A valine at the end of a short helix sits in the middle of this site on 7,8-dihydroneopterin aldolase, a folate-pathway enzyme from Barnesiella. Around it lie two strand tyrosines, a glutamine and several positively charged side chains.

Target sequence: MRTSIHIGALRFYAHHGVLPQEQKVGNYFKVETTLYTDFSRALVTDELTDTLNYAEVCQIISDEMAIPSRLLEHVAGRIINSLRSHYPQITGGRLIVTKEKPPIPGDIRDVSVIVEW

Starting minibinder, 93 residues: GYKKKMRKLLDALNEALDEQDEDKEDVQEFLEELEELAEDLIDDVDEEGAIEAIRDFMHDFLYVVYDFLYENGYDPEDVDFSDALDLYEEVIQ

Predicted structure:
Amino acid sequence: MRTSIHIGALRFYAHHGVLPQEQKVGNYFKVETTLYTDFSRALVTDELTDTLNYAEVCQIISDEMAIPSRLLEHVAGRIINSLRSHYPQITGGRLIVTKEKPPIPGDIRDVSVIVEW
Amino acid sequence: GYKKKMRKLLDALNEALDEQDEDKEDVQEFLEELEELAEDLIDDVDEEGAIEAIRDFMHDFLYVVYDFLYENGYDPEDVDFSDALDLYEEVIQ
Repeated sequence: MRTSIHIGALRFYAHHGVLPQEQKVGNYFKVETTLYTDFSRALVTDELTDTLNYAEVCQIISDEMAIPSRLLEHVAGRIINSLRSHYPQITGGRLIVTKEKPPIPGDIRDVSVIVEW
Repeated sequence: GYKKKMRKLLDALNEALDEQDEDKEDVQEFLEELEELAEDLIDDVDEEGAIEAIRDFMHDFLYVVYDFLYENGYDPEDVDFSDALDLYEEVIQ
């Protein structure tokens, strides 16, 4: 049996980017993640201590998104490092960080970086 | 309505900047018009739908101004964005 927790896209207003308008005005971003962790005991025990507390995961993501980075790759790295540091029971995952309406020529709705570990 | 007013101002800005005779002082005047329109709209409009439209309008407007300054070698610090950014902070909650 393999278990994971999926957190659907969380939306944040943040100031990540290399361009002055991105840093000063900001933009909307989304973070979506799947975290592999063994919560097979929680299937039986119904105890919060037997699973990964996704409310705490969301708070960590929120705290990292509030700190500007120049690159989406860098903020993704900070989120992953913080999650792995706080929760050694995370054995792998997939993280998607999306910038909405990037200031790039053309009609580009968003751009994402994806990290799997 | 207010959507027509916002579109008209954004169109006027884009048209003026395409003429290639505009400078940072002209942009400052457009920012003052943005501030006046946004302040009036934030005070007067029905809450949720209007706030989102104002937010999107201000976002696009400010990005156009920054792109113009950057492409023409102007220093964005020579333009006073403080009031527009303060109003924008009220709508991005």

The binder meets the target with its third and fourth helices, which cover the target's Val25 and reach its Tyr13 and Tyr28. All structures and binding effects here are computed, and none has been measured. Each mutant is compared with the parent sequence, the best design so far, and its edits carry forward only if it improves on that parent.

What does Y88F/I92W do in the binder's fourth helix?

Prediction: The pair is computed to be strongly unfavorable. In the parent sequence, both positions rest against target Tyr13, and binder Tyr88 also hydrogen-bonds to it and touches target Val25. The mutant has no reliable placement. The missing hydroxyl, the bulkier tryptophan or both could be responsible.

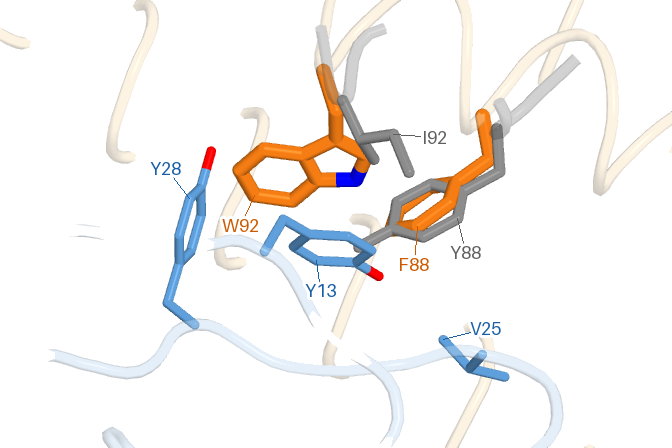
Y88F/I92W beside target Tyr13, Val25 and Tyr28, with old side chains gray, new ones orange and target residues blue. These views use one predicted model apiece and draw its polar contacts as dashes; the description keeps to bonds found in a majority of the models.

How does L34F fare in the second helix?

Prediction: It is predicted to weaken binding greatly. Binder Leu34 has no lasting contact with the target, yet with phenylalanine the complex cannot be modelled confidently. Contacts do not explain this, though the ring may alter the binder's own packing.

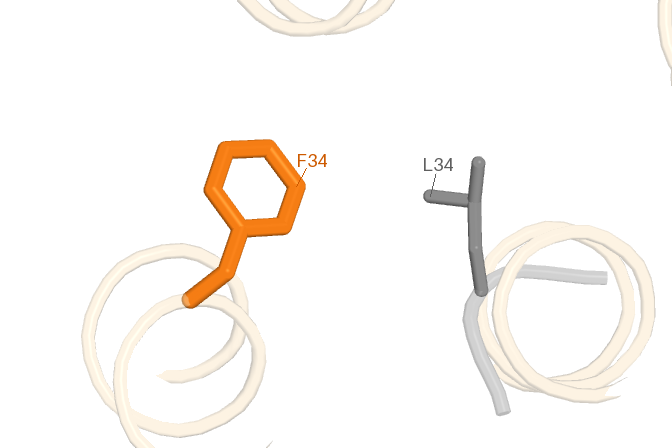
L34F overlaid on the parent's pose, with no target residue close enough to draw.

What about L85P in the fourth helix?

Prediction: This edit is computed to be unfavorable. Binder Leu85 lies against target Lys24 and Val25, whereas the mutant finds no convincing pose. Proline offers less hydrophobic reach and lacks the backbone NH that a helix uses, and either could matter.

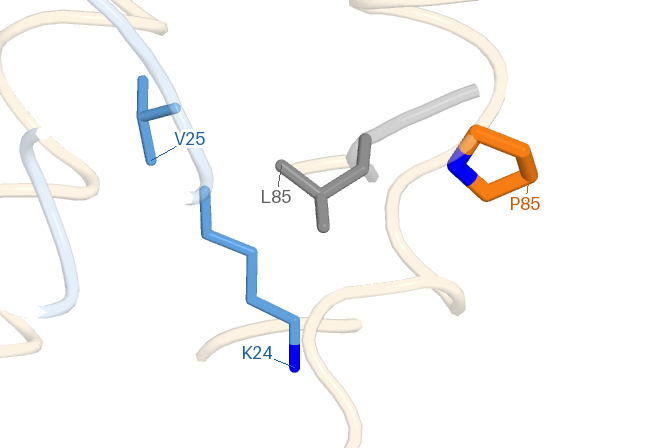
L85P overlaid on the parent's pose, near target Lys24 and Val25.

What happens with E22L/Y63M, in a loop and the third helix?

Prediction: Together they are predicted to strengthen binding, and this mutant becomes the parent sequence. Binder position 22 has no steady target contact before or after. Met63 keeps the tyrosine's packing against target Gln21, Val25 and Pro103 but gives up its hydrogen bond to the Gly26 backbone. Elsewhere, binder Tyr70 reaches target Gln21, binder Tyr88 leaves Val25, and binder Arg55 nears the like-charged target Arg11. Flexible methionine may fit this patch better, but neither edit can be credited alone.

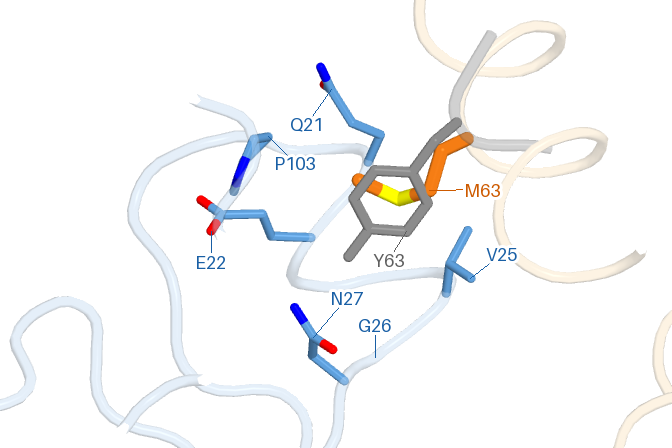
Y63M among target Gln21, Glu22, Val25, Gly26, Asn27 and Pro103.

What does F30L do in the second helix?

Prediction: Computed binding is essentially unchanged, so the parent sequence stays. Neither side chain engages the target, and the binder appears to tolerate the smaller one.

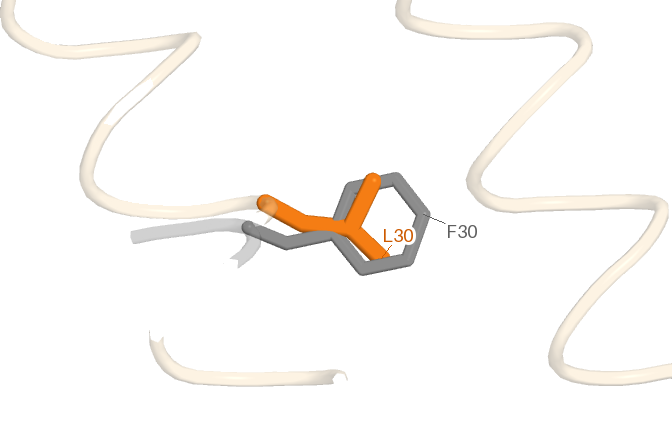
F30L, with no target residue within drawing range.

How does I92W fare by itself?

Prediction: It is predicted to weaken binding. Binder Trp92 keeps target Tyr13 and adds Tyr28, while binder Glu52 and His59 gain polar links to target Arg11 and Asn27. However, binder Tyr88 loses its hydrogen bond to Tyr13. The large ring may disturb an arrangement worth more than the added contacts.

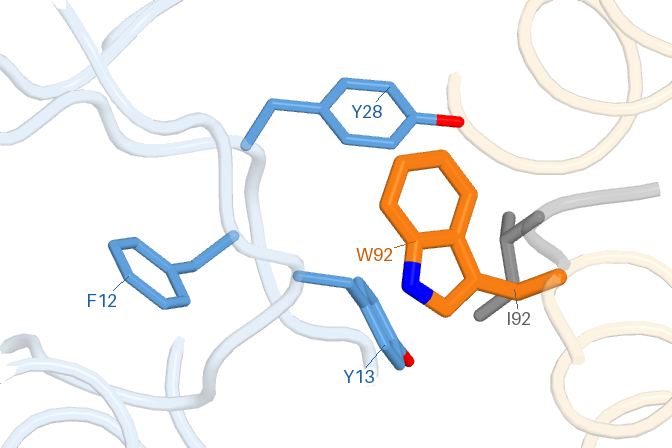
I92W beside target Phe12, Tyr13 and Tyr28.

What follows from M63I in the third helix?

Prediction: The edit is computed to be highly unfavorable. Binder Met63 nestles against target Gln21, Val25 and Pro103, but isoleucine leaves the binder without a dependable pose. Tyrosine and methionine both reach farther, so a short side chain branching next to the backbone may be the wrong shape.

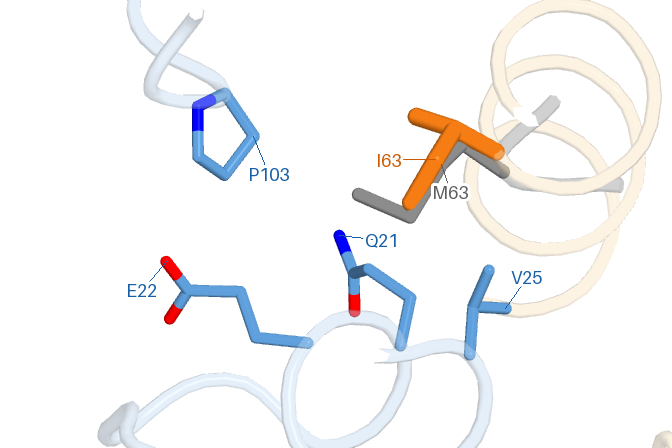
M63I with target Gln21, Glu22, Val25 and Pro103.

What about R55A, earlier in that helix?

Prediction: Binding is predicted to weaken. Binder Arg55 leans on target Tyr28 and hydrogen-bonds to it. Alanine holds no contact, and binder Tyr70 also slips off target Gln21. These losses seem to outweigh any relief from repulsion by target Arg11.

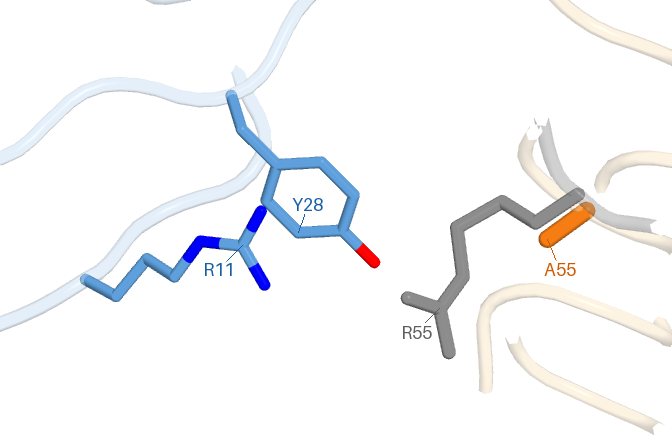
R55A near target Arg11 and Tyr28.

How does D60E, also in the third helix, compare?

Prediction: It is computed to be about neutral and is not kept. Binder Asp60 forms a salt bridge with target Lys101 that the longer glutamate does not maintain, suggesting that this pairing contributes little.

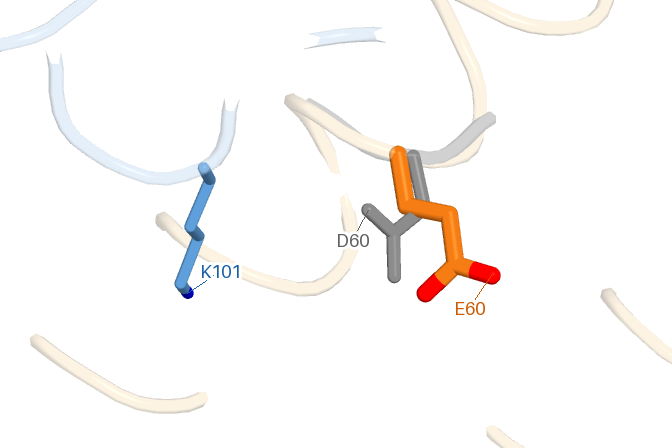
D60E beside target Lys101.

What does L34F do on the current parent sequence?

Prediction: Here it is predicted to strengthen binding, and it joins the parent sequence. Neither leucine nor phenylalanine makes a persistent target contact, so the interface offers no explanation. The same edit is strongly unfavorable without E22L/Y63M, which shows how much a computed effect can depend on the surrounding sequence.

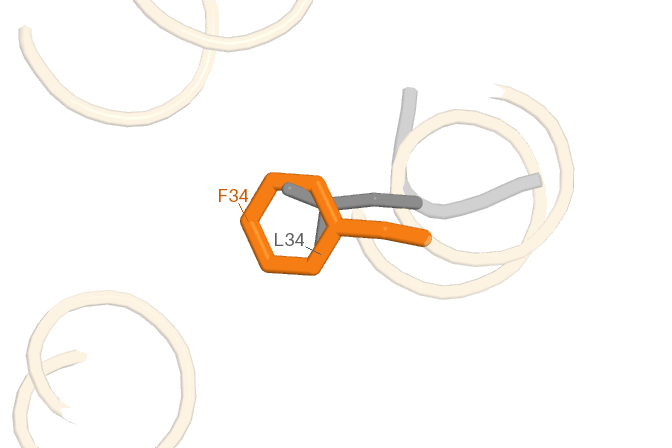
L34F, with no target residue near enough to show.

What happens with R55Q/D67P in the third helix?

Prediction: The pair is predicted to weaken binding sharply. In the parent sequence, binder Arg55 and Asp67 pack and hydrogen-bond with target Tyr28 and Gln21, respectively. The mutant cannot be placed with confidence. Proline plausibly distorts the helix, but its effect is not separated from the arginine's removal.

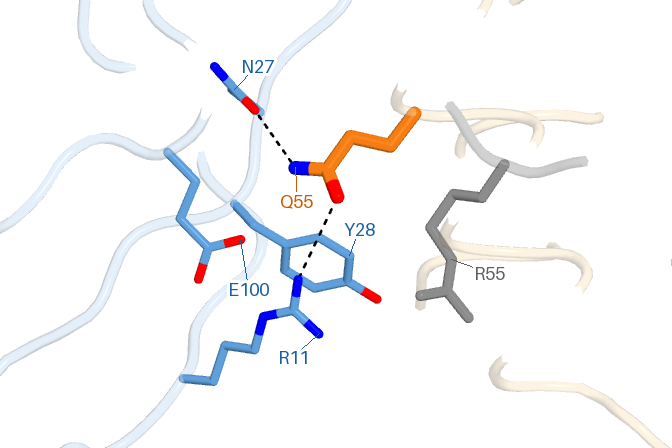
R55Q with target Arg11, Asn27, Tyr28 and Glu100.

What about E77R, in the loop before the fourth helix?

Prediction: This charge reversal is computed to be very unfavorable, and no trustworthy pose emerges. Binder Glu77 has no stable contact in the current parent, although it pairs with target Lys24 in the starting design. Arginine may be repelled by that lysine.

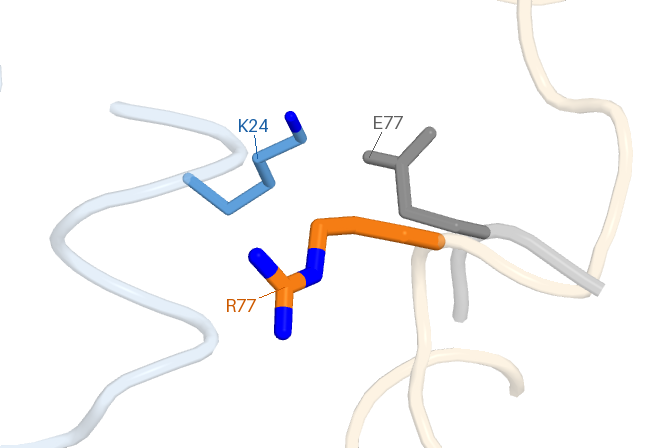
E77R overlaid on the parent's pose, near target Lys24.

How does Y88H fare in the fourth helix?

Prediction: It is predicted to weaken binding. Histidine still touches target Tyr13 but loses the hydrogen bond made by binder Tyr88. The shorter ring probably cannot put a polar atom where the hydroxyl sits.

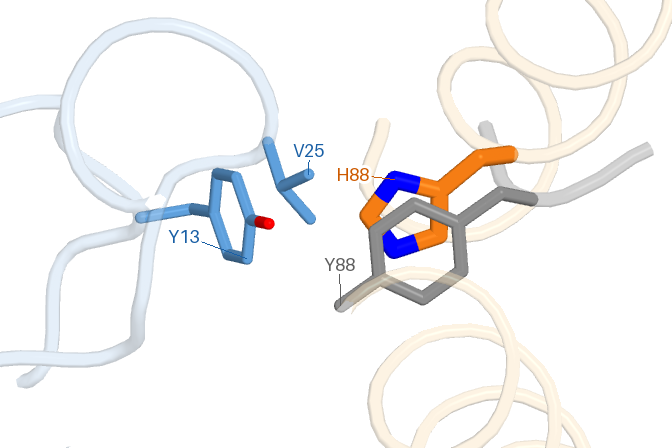
Y88H beside target Tyr13 and Val25.

What does R55G do in the third helix?

Prediction: The edit is computed to be unfavorable. Glycine loses the arginine's packing and hydrogen bond with target Tyr28, and a backbone hydrogen bond between binder Gln93 and that tyrosine also disappears. As with alanine, lost reach is a likely cause, and glycine may also loosen the helix.

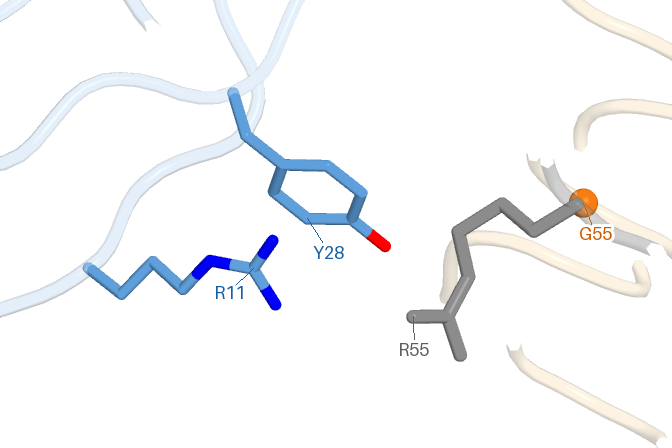
R55G near target Arg11 and Tyr28.

How does I92L compare, near the binder's C-terminus?

Prediction: Binding is predicted to weaken. Leucine retains target Tyr13 and adds Tyr28, but Tyr28 loses its links to binder Arg55 and Gln93. Like tryptophan, leucine gains a contact while neighbors lose theirs, suggesting that isoleucine's shape suits this corner.

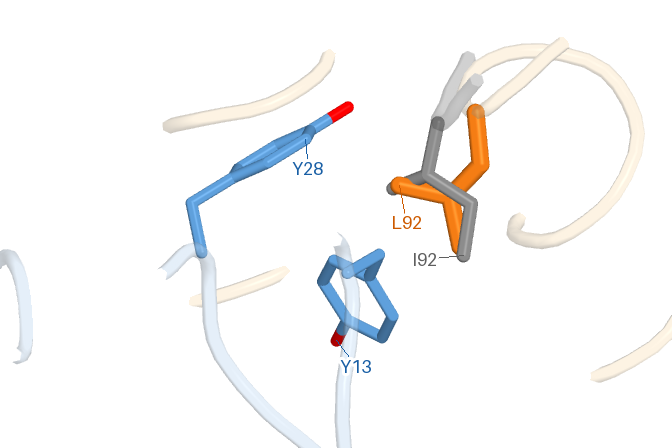
I92L beside target Tyr13 and Tyr28.

What follows from S82E in the fourth helix?

Prediction: It is computed to be favorable and is carried forward. Binder Ser82 has no regular target partner, whereas glutamate forms a salt bridge with target Lys24. Binder Glu52 also pairs with target Arg11, and binder His59 gains contacts with target Asn27 and Lys101. In exchange, binder Arg55 and Asp67 lose hydrogen bonds to target Tyr28 and Gln21, and binder Tyr66 leaves target Val25. Better charge matching plausibly outweighs these losses.

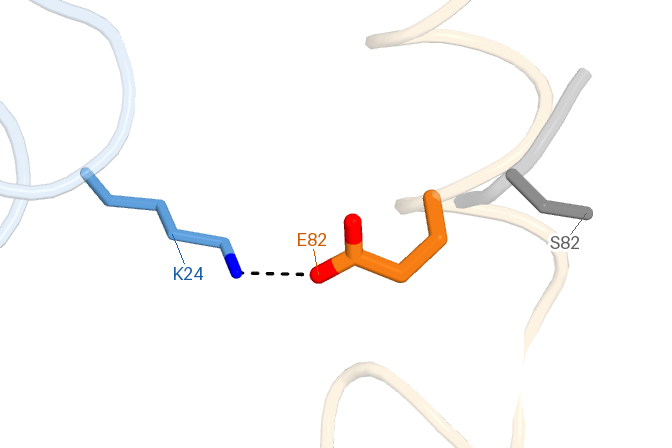
S82E beside target Lys24.

The best design overall carries E22L/L34F/Y63M/S82E. Its interface is modelled confidently, and its predicted binding is far better than that of the start.

Final sequence: GYKKKMRKLLDALNEALDEQDLDKEDVQEFLEEFEELAEDLIDDVDEEGAIEAIRDFMHDFLMVVYDFLYENGYDPEDVDFEDALDLYEEVIQ

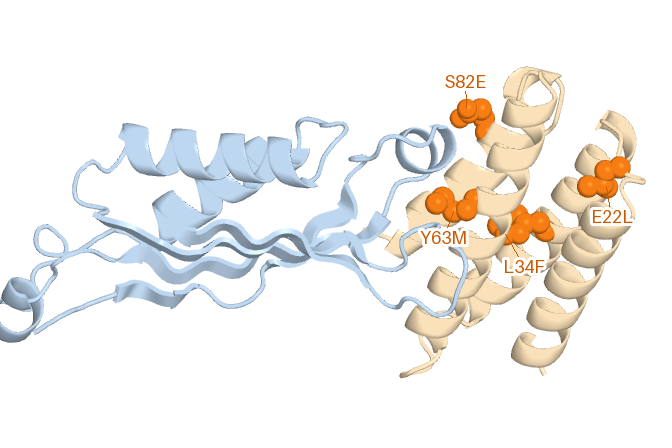
The final complex, with the target pale blue, the binder pale orange and side chains that differ from the start as orange spheres.

For this target, the predictions favor hydrophobic cover over Val25, supplied by binder Leu62, Met63 and Tyr88, with binder Tyr66 and Tyr70 against target Pro20. Position 63 appears to need reach, as methionine provides. At target Tyr13, the favored partners are a hydrogen-bonding tyrosine at binder position 88 and isoleucine at 92. Arginine at 55 does better than alanine or glycine, although its Tyr28 contacts are absent from the final model.

Around that center, the predictions favor acidic binder residues facing the target's positive charges: Glu82 at Lys24, Glu52 at Arg11, and Asp56 and the less critical Asp60 at Lys101. Away from the interface, binder Phe34 helps only once E22L/Y63M is present. The changes to avoid in the binder are proline in the contacting helices, arginine at 77, isoleucine at 63, and replacements at 92 that add a contact at their neighbors' expense.